Researcher: The target is a YolD-like family protein from Brevibacillus. The site combines helices bearing acidic and aromatic side chains with nearby strands and a loop.

Target sequence: MNADEGLAERPVVDEIDYDENCFRIYDATQYDYAISVTWFREISAGRGVFETAWGSVKQIDADERRFLLVSDCDSVWIQIEDVVRVTKSYTG

Starting nanobody: EVQLVESGGGLVQAGGSLGLSCSASGLTSSILLYGWYRQAPGKQREFVARIYRNGGTNYADTVKGRFTISRDNAKNTVYLQMNSLKPEDTAVYYCSSMEDFPRIYWGQGTLVTVSS

Predicted complex (target, then binder):
Amino acid sequence: MNADEGLAERPVVDEIDYDENCFRIYDATQYDYAISVTWFREISAGRGVFETAWGSVKQIDADERRFLLVSDCDSVWIQIEDVVRVTKSYTG
Amino acid sequence: EVQLVESGGGLVQAGGSLGLSCSASGLTSSILLYGWYRQAPGKQREFVARIYRNGGTNYADTVKGRFTISRDNAKNTVYLQMNSLKPEDTAVYYCSSMEDFPRIYWGQGTLVTVSS
């Protein structure tokens, strides 16, 4: 794959969206439901790709400011600062 | 450790008003958001209202137009003004707060009883 193709700049998530994202992740752990999370994964020097995954939040690491999103086949640690959007249902 | 203390609960006649408050102490950083929830006997705890740092609010449909959430950041306090109260508003009301991700705290609850 050409590393330059499809790369985006790291997005700016404003305070309102950040607070909402934090709440939605917390709410999902409280009521034990799956969420869809879109986050930025850096590839090269502040540029990267957006990833989306659907799953349940199984662990939260407050000190490292990350959470573990778990699906049937996979799991991923996501830094809260990399989160762009959280939705309650998957809408591809 | 953050502690949340609710106050203002009590008995009130239907159609009346009641104000709740919740004070946070022991903070290590600013509060991102506050929430009010309620739980009637035998029912699941339900969302009532939420207020973000910038003053943005969200309300459950069942309380829109009757309840108002507000916050005083200097006092680390959140308020819930409840107007036009109905018997179905009877519940234990809980305050919650998020002190930056993912530190969430809950109060002990305050009972609101609305009699007809």
């Amino acid at each position: 794959m050409n590393a330059d193709e499809g790369l985006a700049e790291r997005p700016v998530v404003d305070e309102i969206d950040y607070d909402e994202n934090c709440f939605r992740i917390y709410d999902a752990t409280q009521y034990d439901y799956a969420i869809s999370v879109t986050w930025f994964r850096e590839i090269s020097a502040g540029r990267g790709v957006f990833e989306t995954a659907w799953g349940s939040v199984k662990q939260i690491d407050a000190d490292e400011r990350r959470f573990l999103l778990v699906s049937d086949c996979d799991s991923v640690w996501i830094q809260i600062e990399d989160v762009v959007r959280v939705t309650k249902s998957y809408t591809g | 450790e953050v502690q949340l203390v609710e106050s203002g609960g009590g008995l009130v006649q239907a159609g009346g008003s009641l104000g709740l408050s919740c004070s946070a102490s022991g903070l290590t950083s600013s509060i991102l958001l506050y929430g009010w929830y309620r739980q009637a006997p035998g029912k699941q705890r339900e969302f009532v209202a939420r207020i973000y740092r910038n003053g943005g609010t969200n309300y459950a449909d069942t309380v829109k137009g009757r309840f108002t959430i507000s916050r005083d950041n200097a006092k680390n306090t959140v308020y819930l003004q409840m107007n036009s109260l109905k018997p179905e508003d009877t519940a234990v009301y809980y305050c919650s707060s998020m002190e930056d991700f993912p530190r969430i705290y809950w109060g002990q609850g305050t009972l609101v009883t609305v009699s007809s």

How do they meet?

Modeller: All structures and outcomes here are computed, not measured. Numbering runs sequentially along each chain, without an antibody scheme. The binder's CDR1 and CDR2 lie along the target helix from Glu15 to Phe23. In CDR3, Phe101 nestles among the target's Cys22, Ile60, Arg65, Arg66, Phe67 and Ile80.

Researcher: If the starting design acquires Tyr34Met, which way does binding move?

Modeller: Downward, the predictions say. Tyr34 in CDR1 has no consistent target contact, yet with methionine the binder cannot be placed reliably. Contacts don't explain this; tyrosine may support the binder's own structure. It stays.

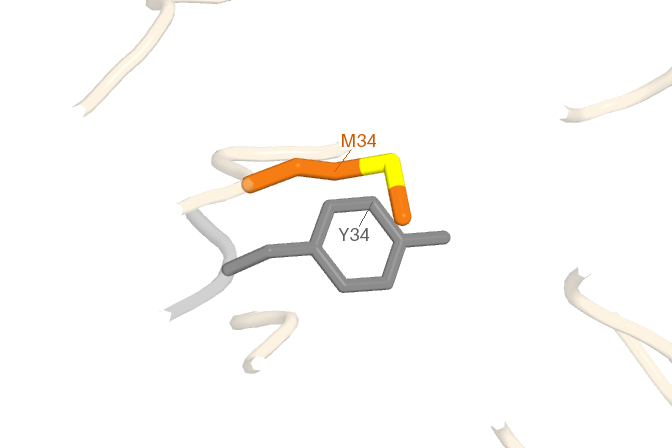
Tyr34Met, with no target residue near enough to draw; close-ups show old side chains gray, new ones orange and target residues blue. Dashes in these pictures mark polar contacts in a single prediction; some don't hold up in repeat predictions, and the text doesn't count them.

Researcher: What's the predicted effect of Leu33Pro+Arg50Leu+Pro102Gln?

Modeller: Negative, strongly. Leu33 and Arg50 rest against target Phe23, and Pro102 against target Ile60 and Ala62. With the replacements, no convincing complex emerges. None can be blamed individually, and all are dropped.

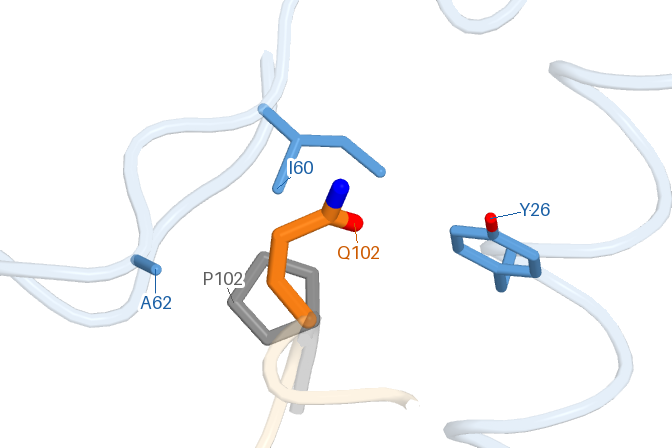
Pro102Gln with target Tyr26, Ile60 and Ala62.

Researcher: How does Asn54Ser alter recognition of the target?

Modeller: Predicted recognition improves. Both side chains touch target Ile16 from CDR2, so the contacts offer no clear reason. Ser54 enters the working design, on which the next replacement is made.

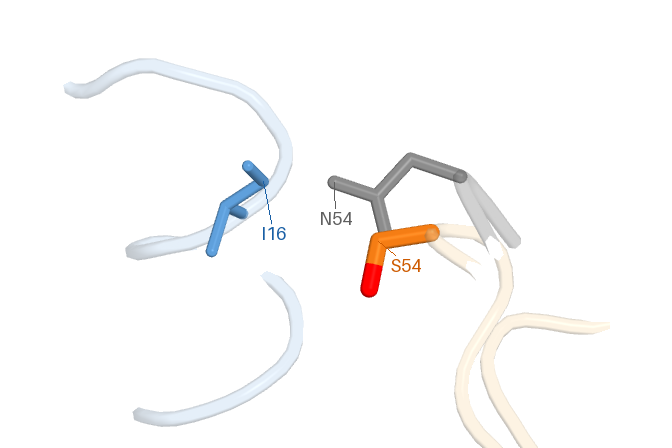
Asn54Ser beside target Ile16.

Researcher: Is Leu32Ile+Tyr52Phe+Ile104Val likely to hurt the interaction?

Modeller: No, it is expected to help. Binder position 32 still touches target Asp19 and Cys22, and 104 still touches target Tyr26. Phe52 keeps tyrosine's contacts with target Asp19 and Glu20 and adds Phe23, while the binder's Arg53 settles against Asp19. Extra aromatic packing may contribute, but no replacement is isolated. All three are carried forward.

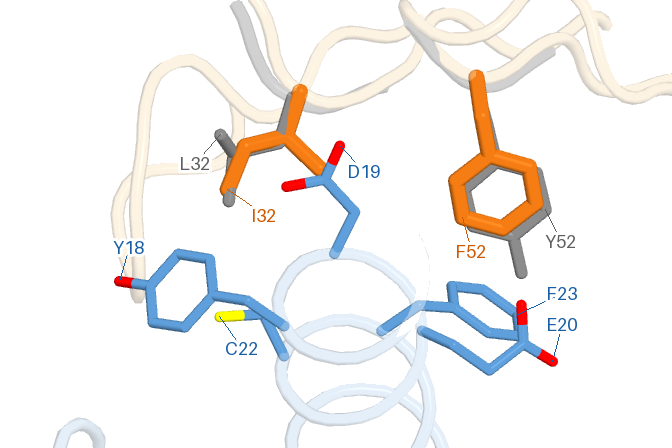
Tyr52Phe and Leu32Ile with target Tyr18, Asp19, Glu20, Cys22 and Phe23.

Researcher: Does Ile32Val help or hurt?

Modeller: It hurts predicted binding. Valine keeps the contact with target Asp19 but loses Cys22, probably because it is a carbon smaller and cannot span both. Ile32 stays.

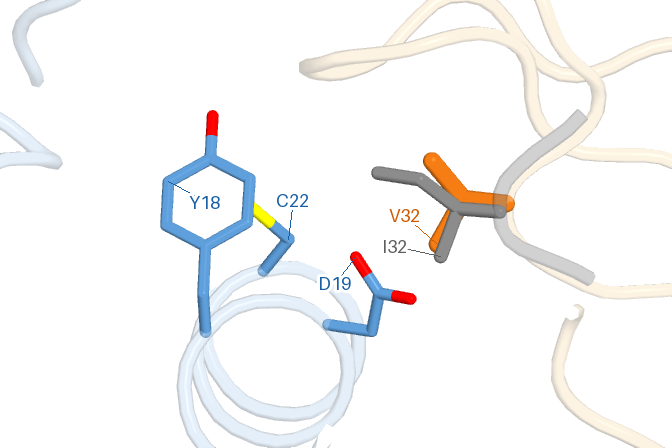
Ile32Val with target Tyr18, Asp19 and Cys22.

Researcher: Suppose the working design acquires Arg53Tyr. Where does binding go?

Modeller: Sharply downward, as modelled. Arg53 in CDR2 forms salt bridges with target Glu15 and Asp19, a helical turn apart. Tyrosine only grazes Asp19. Leaving those acids without a positive partner probably explains the drop, and arginine is kept.

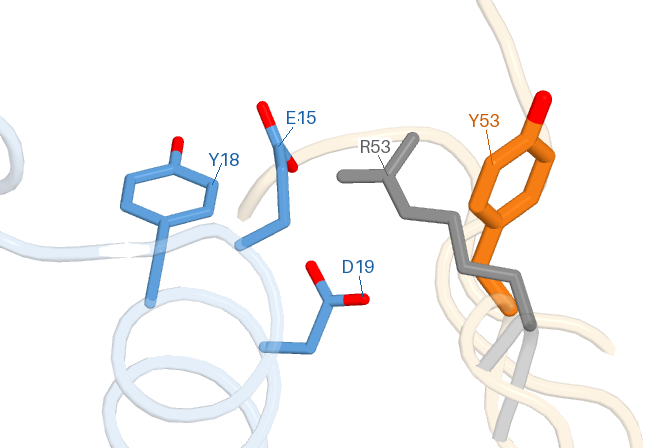
Arg53Tyr with target Glu15, Tyr18 and Asp19.

Researcher: Briefly, what's the effect of Phe52Ile+Asp100Asn+Pro102Phe?

Modeller: About neutral, by prediction. Ile52 trades target Phe23 for Ile16. Asn100 loses aspartate's hydrogen bond to target Tyr18 and salt bridge to Arg65. Phe102 keeps target Ile60 and exchanges Ala62 for Ile25.

Elsewhere, the binder's Ile32, Arg53 and Phe101 lose some packing, but its framework joins in: Tyr37 and Arg45 reach target Tyr31, and Phe47 meets target Phe23. Gains may offset losses. The working design is unchanged.

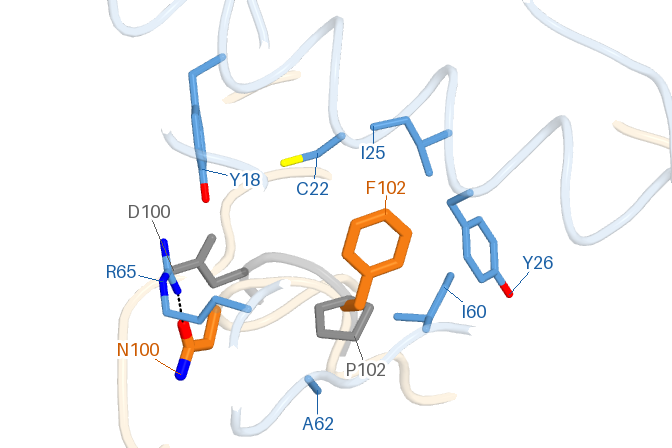
Pro102Phe and Asp100Asn with target residues including Tyr18, Ile25, Ile60, Ala62 and Arg65.

Researcher: What does Met98Trp do to recognition?

Modeller: Modelled recognition worsens greatly. Met98 in CDR3 lies against target Cys22 and Tyr26. Tryptophan keeps Tyr26 but swaps Cys22 for Phe23. Its rigid bulk may fit this helix face less well than flexible methionine, which remains.

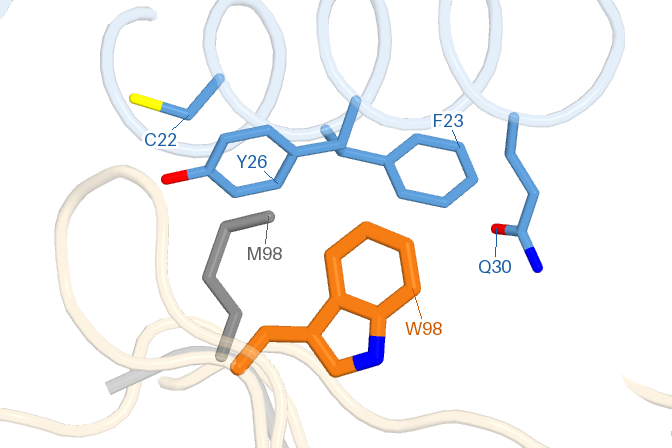
Met98Trp with target Cys22, Phe23, Tyr26 and Gln30.

Researcher: Would Pro102Ala harm the interaction?

Modeller: No, it is predicted to help. Proline touches target Ile60 and Ala62, and alanine only Ala62, so added contact isn't the explanation. Removing proline's ring might let CDR3 settle more comfortably. Ala102 joins the working design.

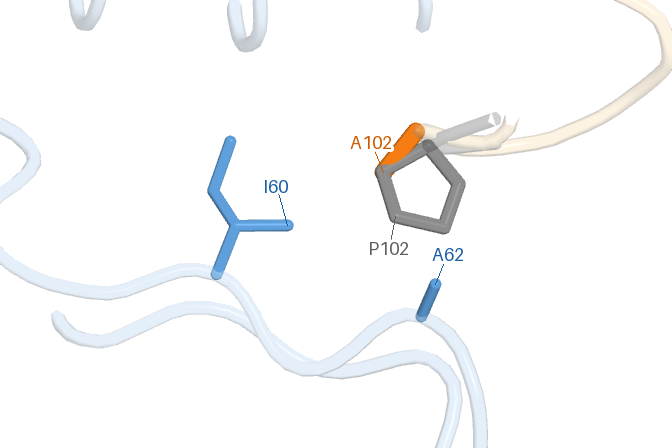
Pro102Ala with target Ile60 and Ala62.

Researcher: Does Asp100Lys help or hurt?

Modeller: It hurts badly in the prediction. Aspartate's hydrogen bond to target Tyr18 and salt bridge to Arg65 disappear, and lysine puts a positive charge near that arginine, where repulsion is likely. The binder's Phe101 gains target Ile25, while Ala102 leaves target Ala62. Asp100 stays.

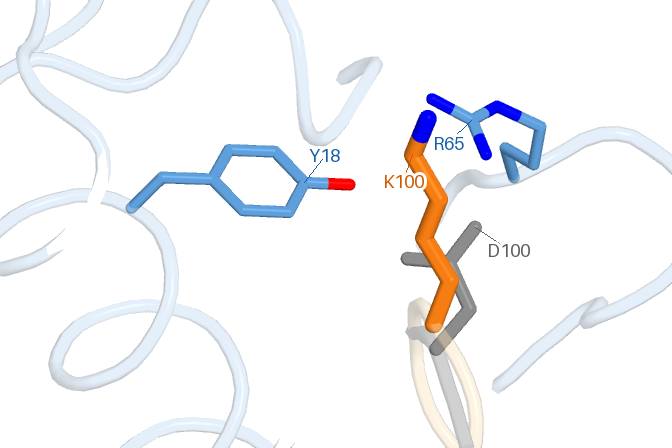
Asp100Lys with target Tyr18 and Arg65.

Researcher: With Met98Phe, which direction would binding take?

Modeller: Downward, as computed. Phenylalanine retains target Cys22 and Tyr26 and even adds Phe23. As with tryptophan, a ring seems to suit this spot less well, despite touching more here. Methionine is retained.

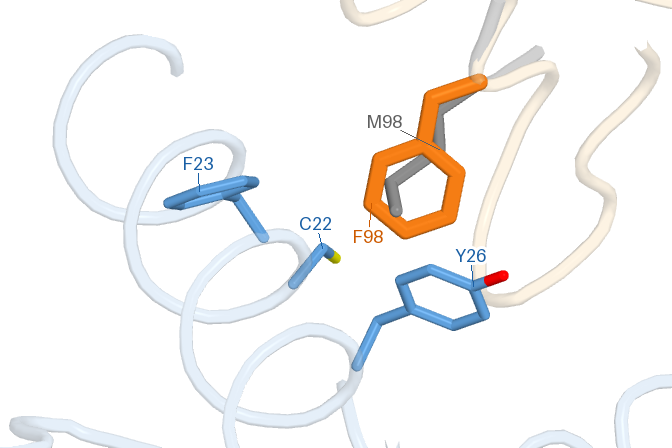
Met98Phe with target Cys22, Phe23 and Tyr26.

Researcher: What's the expected effect of Asp100Gln?

Modeller: Negative. Glutamine loses the bond to target Tyr18 and merely brushes Arg65, with the same neighbouring shifts as lysine. Its smaller penalty is consistent with losing an attraction without adding repulsion. The working design keeps aspartate.

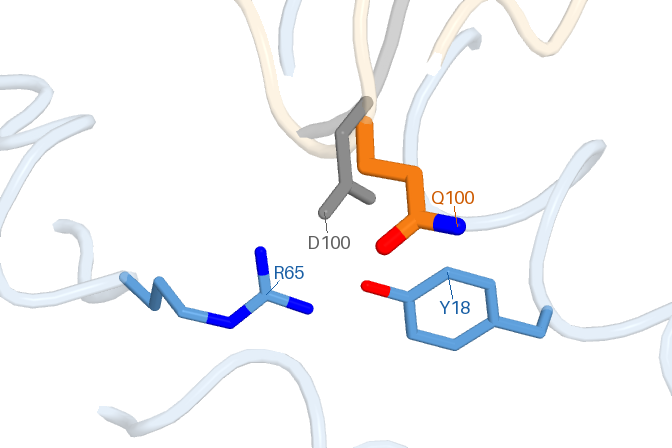
Asp100Gln with target Tyr18 and Arg65.

Researcher: How does Ser54Phe change recognition?

Modeller: Predicted recognition is essentially unchanged. Phenylalanine keeps target Ile16 and adds Glu15, but the binder's Arg53 loses its packing against target Glu15 and Asp19, though the salt bridges persist. These shifts may cancel, and Ser54 stays.

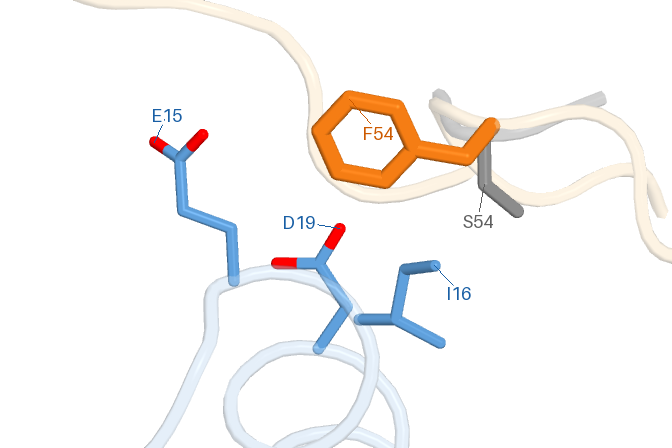
Ser54Phe with target Glu15, Ile16 and Asp19.

Researcher: Is Arg53Lys likely to hurt?

Modeller: Yes, weaker binding is predicted. Lysine pairs with target Glu15 but not Asp19, and the binder's Asp100 loses its hydrogen bond to target Tyr18. Charge alone appears insufficient: arginine's broad guanidinium group is probably better at spanning both acids. Arg53 remains.

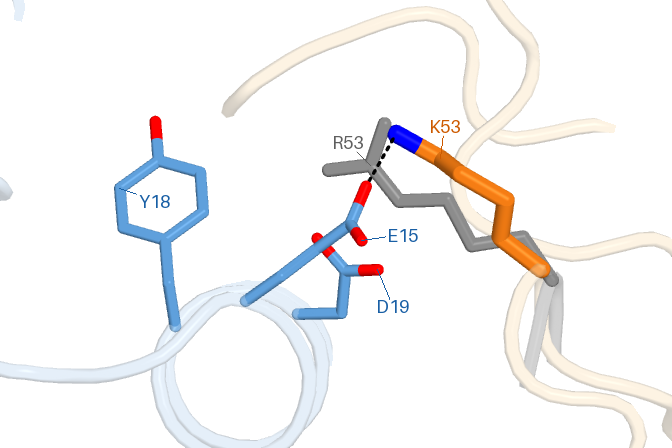
Arg53Lys with target Glu15, Tyr18 and Asp19.

Researcher: Does Phe52Leu+Asp100Ser+Phe101Arg help or hurt?

Modeller: It hurts predicted binding severely, leaving no dependable bound arrangement. It removes the ring beside target Phe23 and the acid facing target Arg65, and puts a charge where Phe101 meets the target's nonpolar Ile60, Phe67 and Ile80. Burying charge is usually costly, but the three effects can't be separated. None is kept.

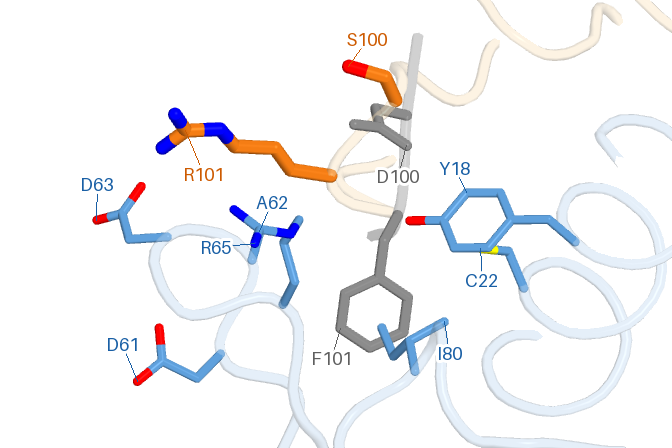
Phe101Arg and Asp100Ser with target residues including Tyr18, Cys22, Arg65 and Ile80.

Researcher: If the working design acquires Arg103Glu, which way does binding move?

Modeller: Probably nowhere; the prediction stays about flat. Arg103 in CDR3 forms a salt bridge with Asp63 in the target's loop, whereas glutamate finds no lasting partner. That bridge apparently contributes little, perhaps because water competes for it. Arginine stays.

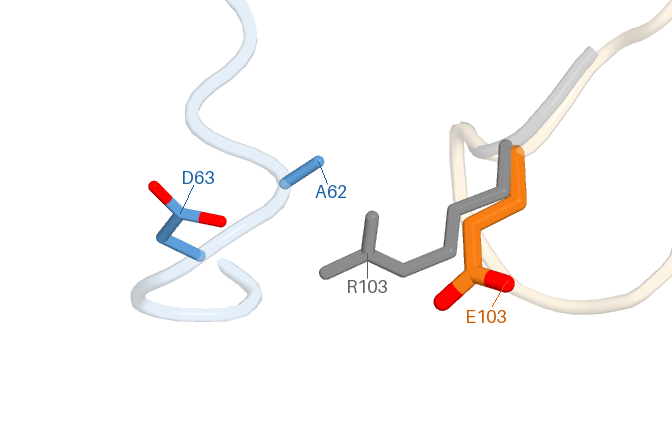
Arg103Glu with target Ala62 and Asp63.

Researcher: Which design comes out best overall?

Modeller: The one carrying Leu32Ile+Tyr52Phe+Asn54Ser+Pro102Ala+Ile104Val. Its predicted binding is far better than the starting design's, and its interface is modelled with confidence.

Final sequence: EVQLVESGGGLVQAGGSLGLSCSASGLTSSIILYGWYRQAPGKQREFVARIFRSGGTNYADTVKGRFTISRDNAKNTVYLQMNSLKPEDTAVYYCSSMEDFARVYWGQGTLVTVSS

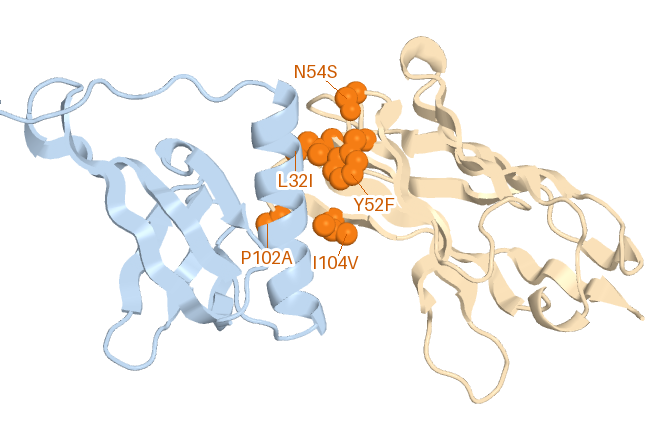
The whole final complex, with the target pale blue, the binder pale orange and side chains that differ from the start as orange spheres.

Researcher: What does this target want from a binder?

Modeller: The predictions favor two charged anchors: arginine at binder position 53, spanning target Glu15 and Asp19, and aspartate at 100, meeting target Tyr18 and Arg65.

They also favor well-fitted nonpolar side chains: isoleucine at 32 to reach target Cys22, and flexible methionine at 98 against target Cys22 and Tyr26. Phe101 occupies the target's hydrophobic patch, though it is never replaced alone. Phe52 and Val104 have support only as part of a group. Alanine is preferred to proline at 102, and serine to asparagine at 54, where phenylalanine is also tolerated. Position 103 accepts either charge.

They argue against aromatic rings at 98, lysine or glutamine at 100, lysine or tyrosine at 53, valine at 32 and methionine at 34. Here, matching charge and shape appears to matter more than simply adding contacts.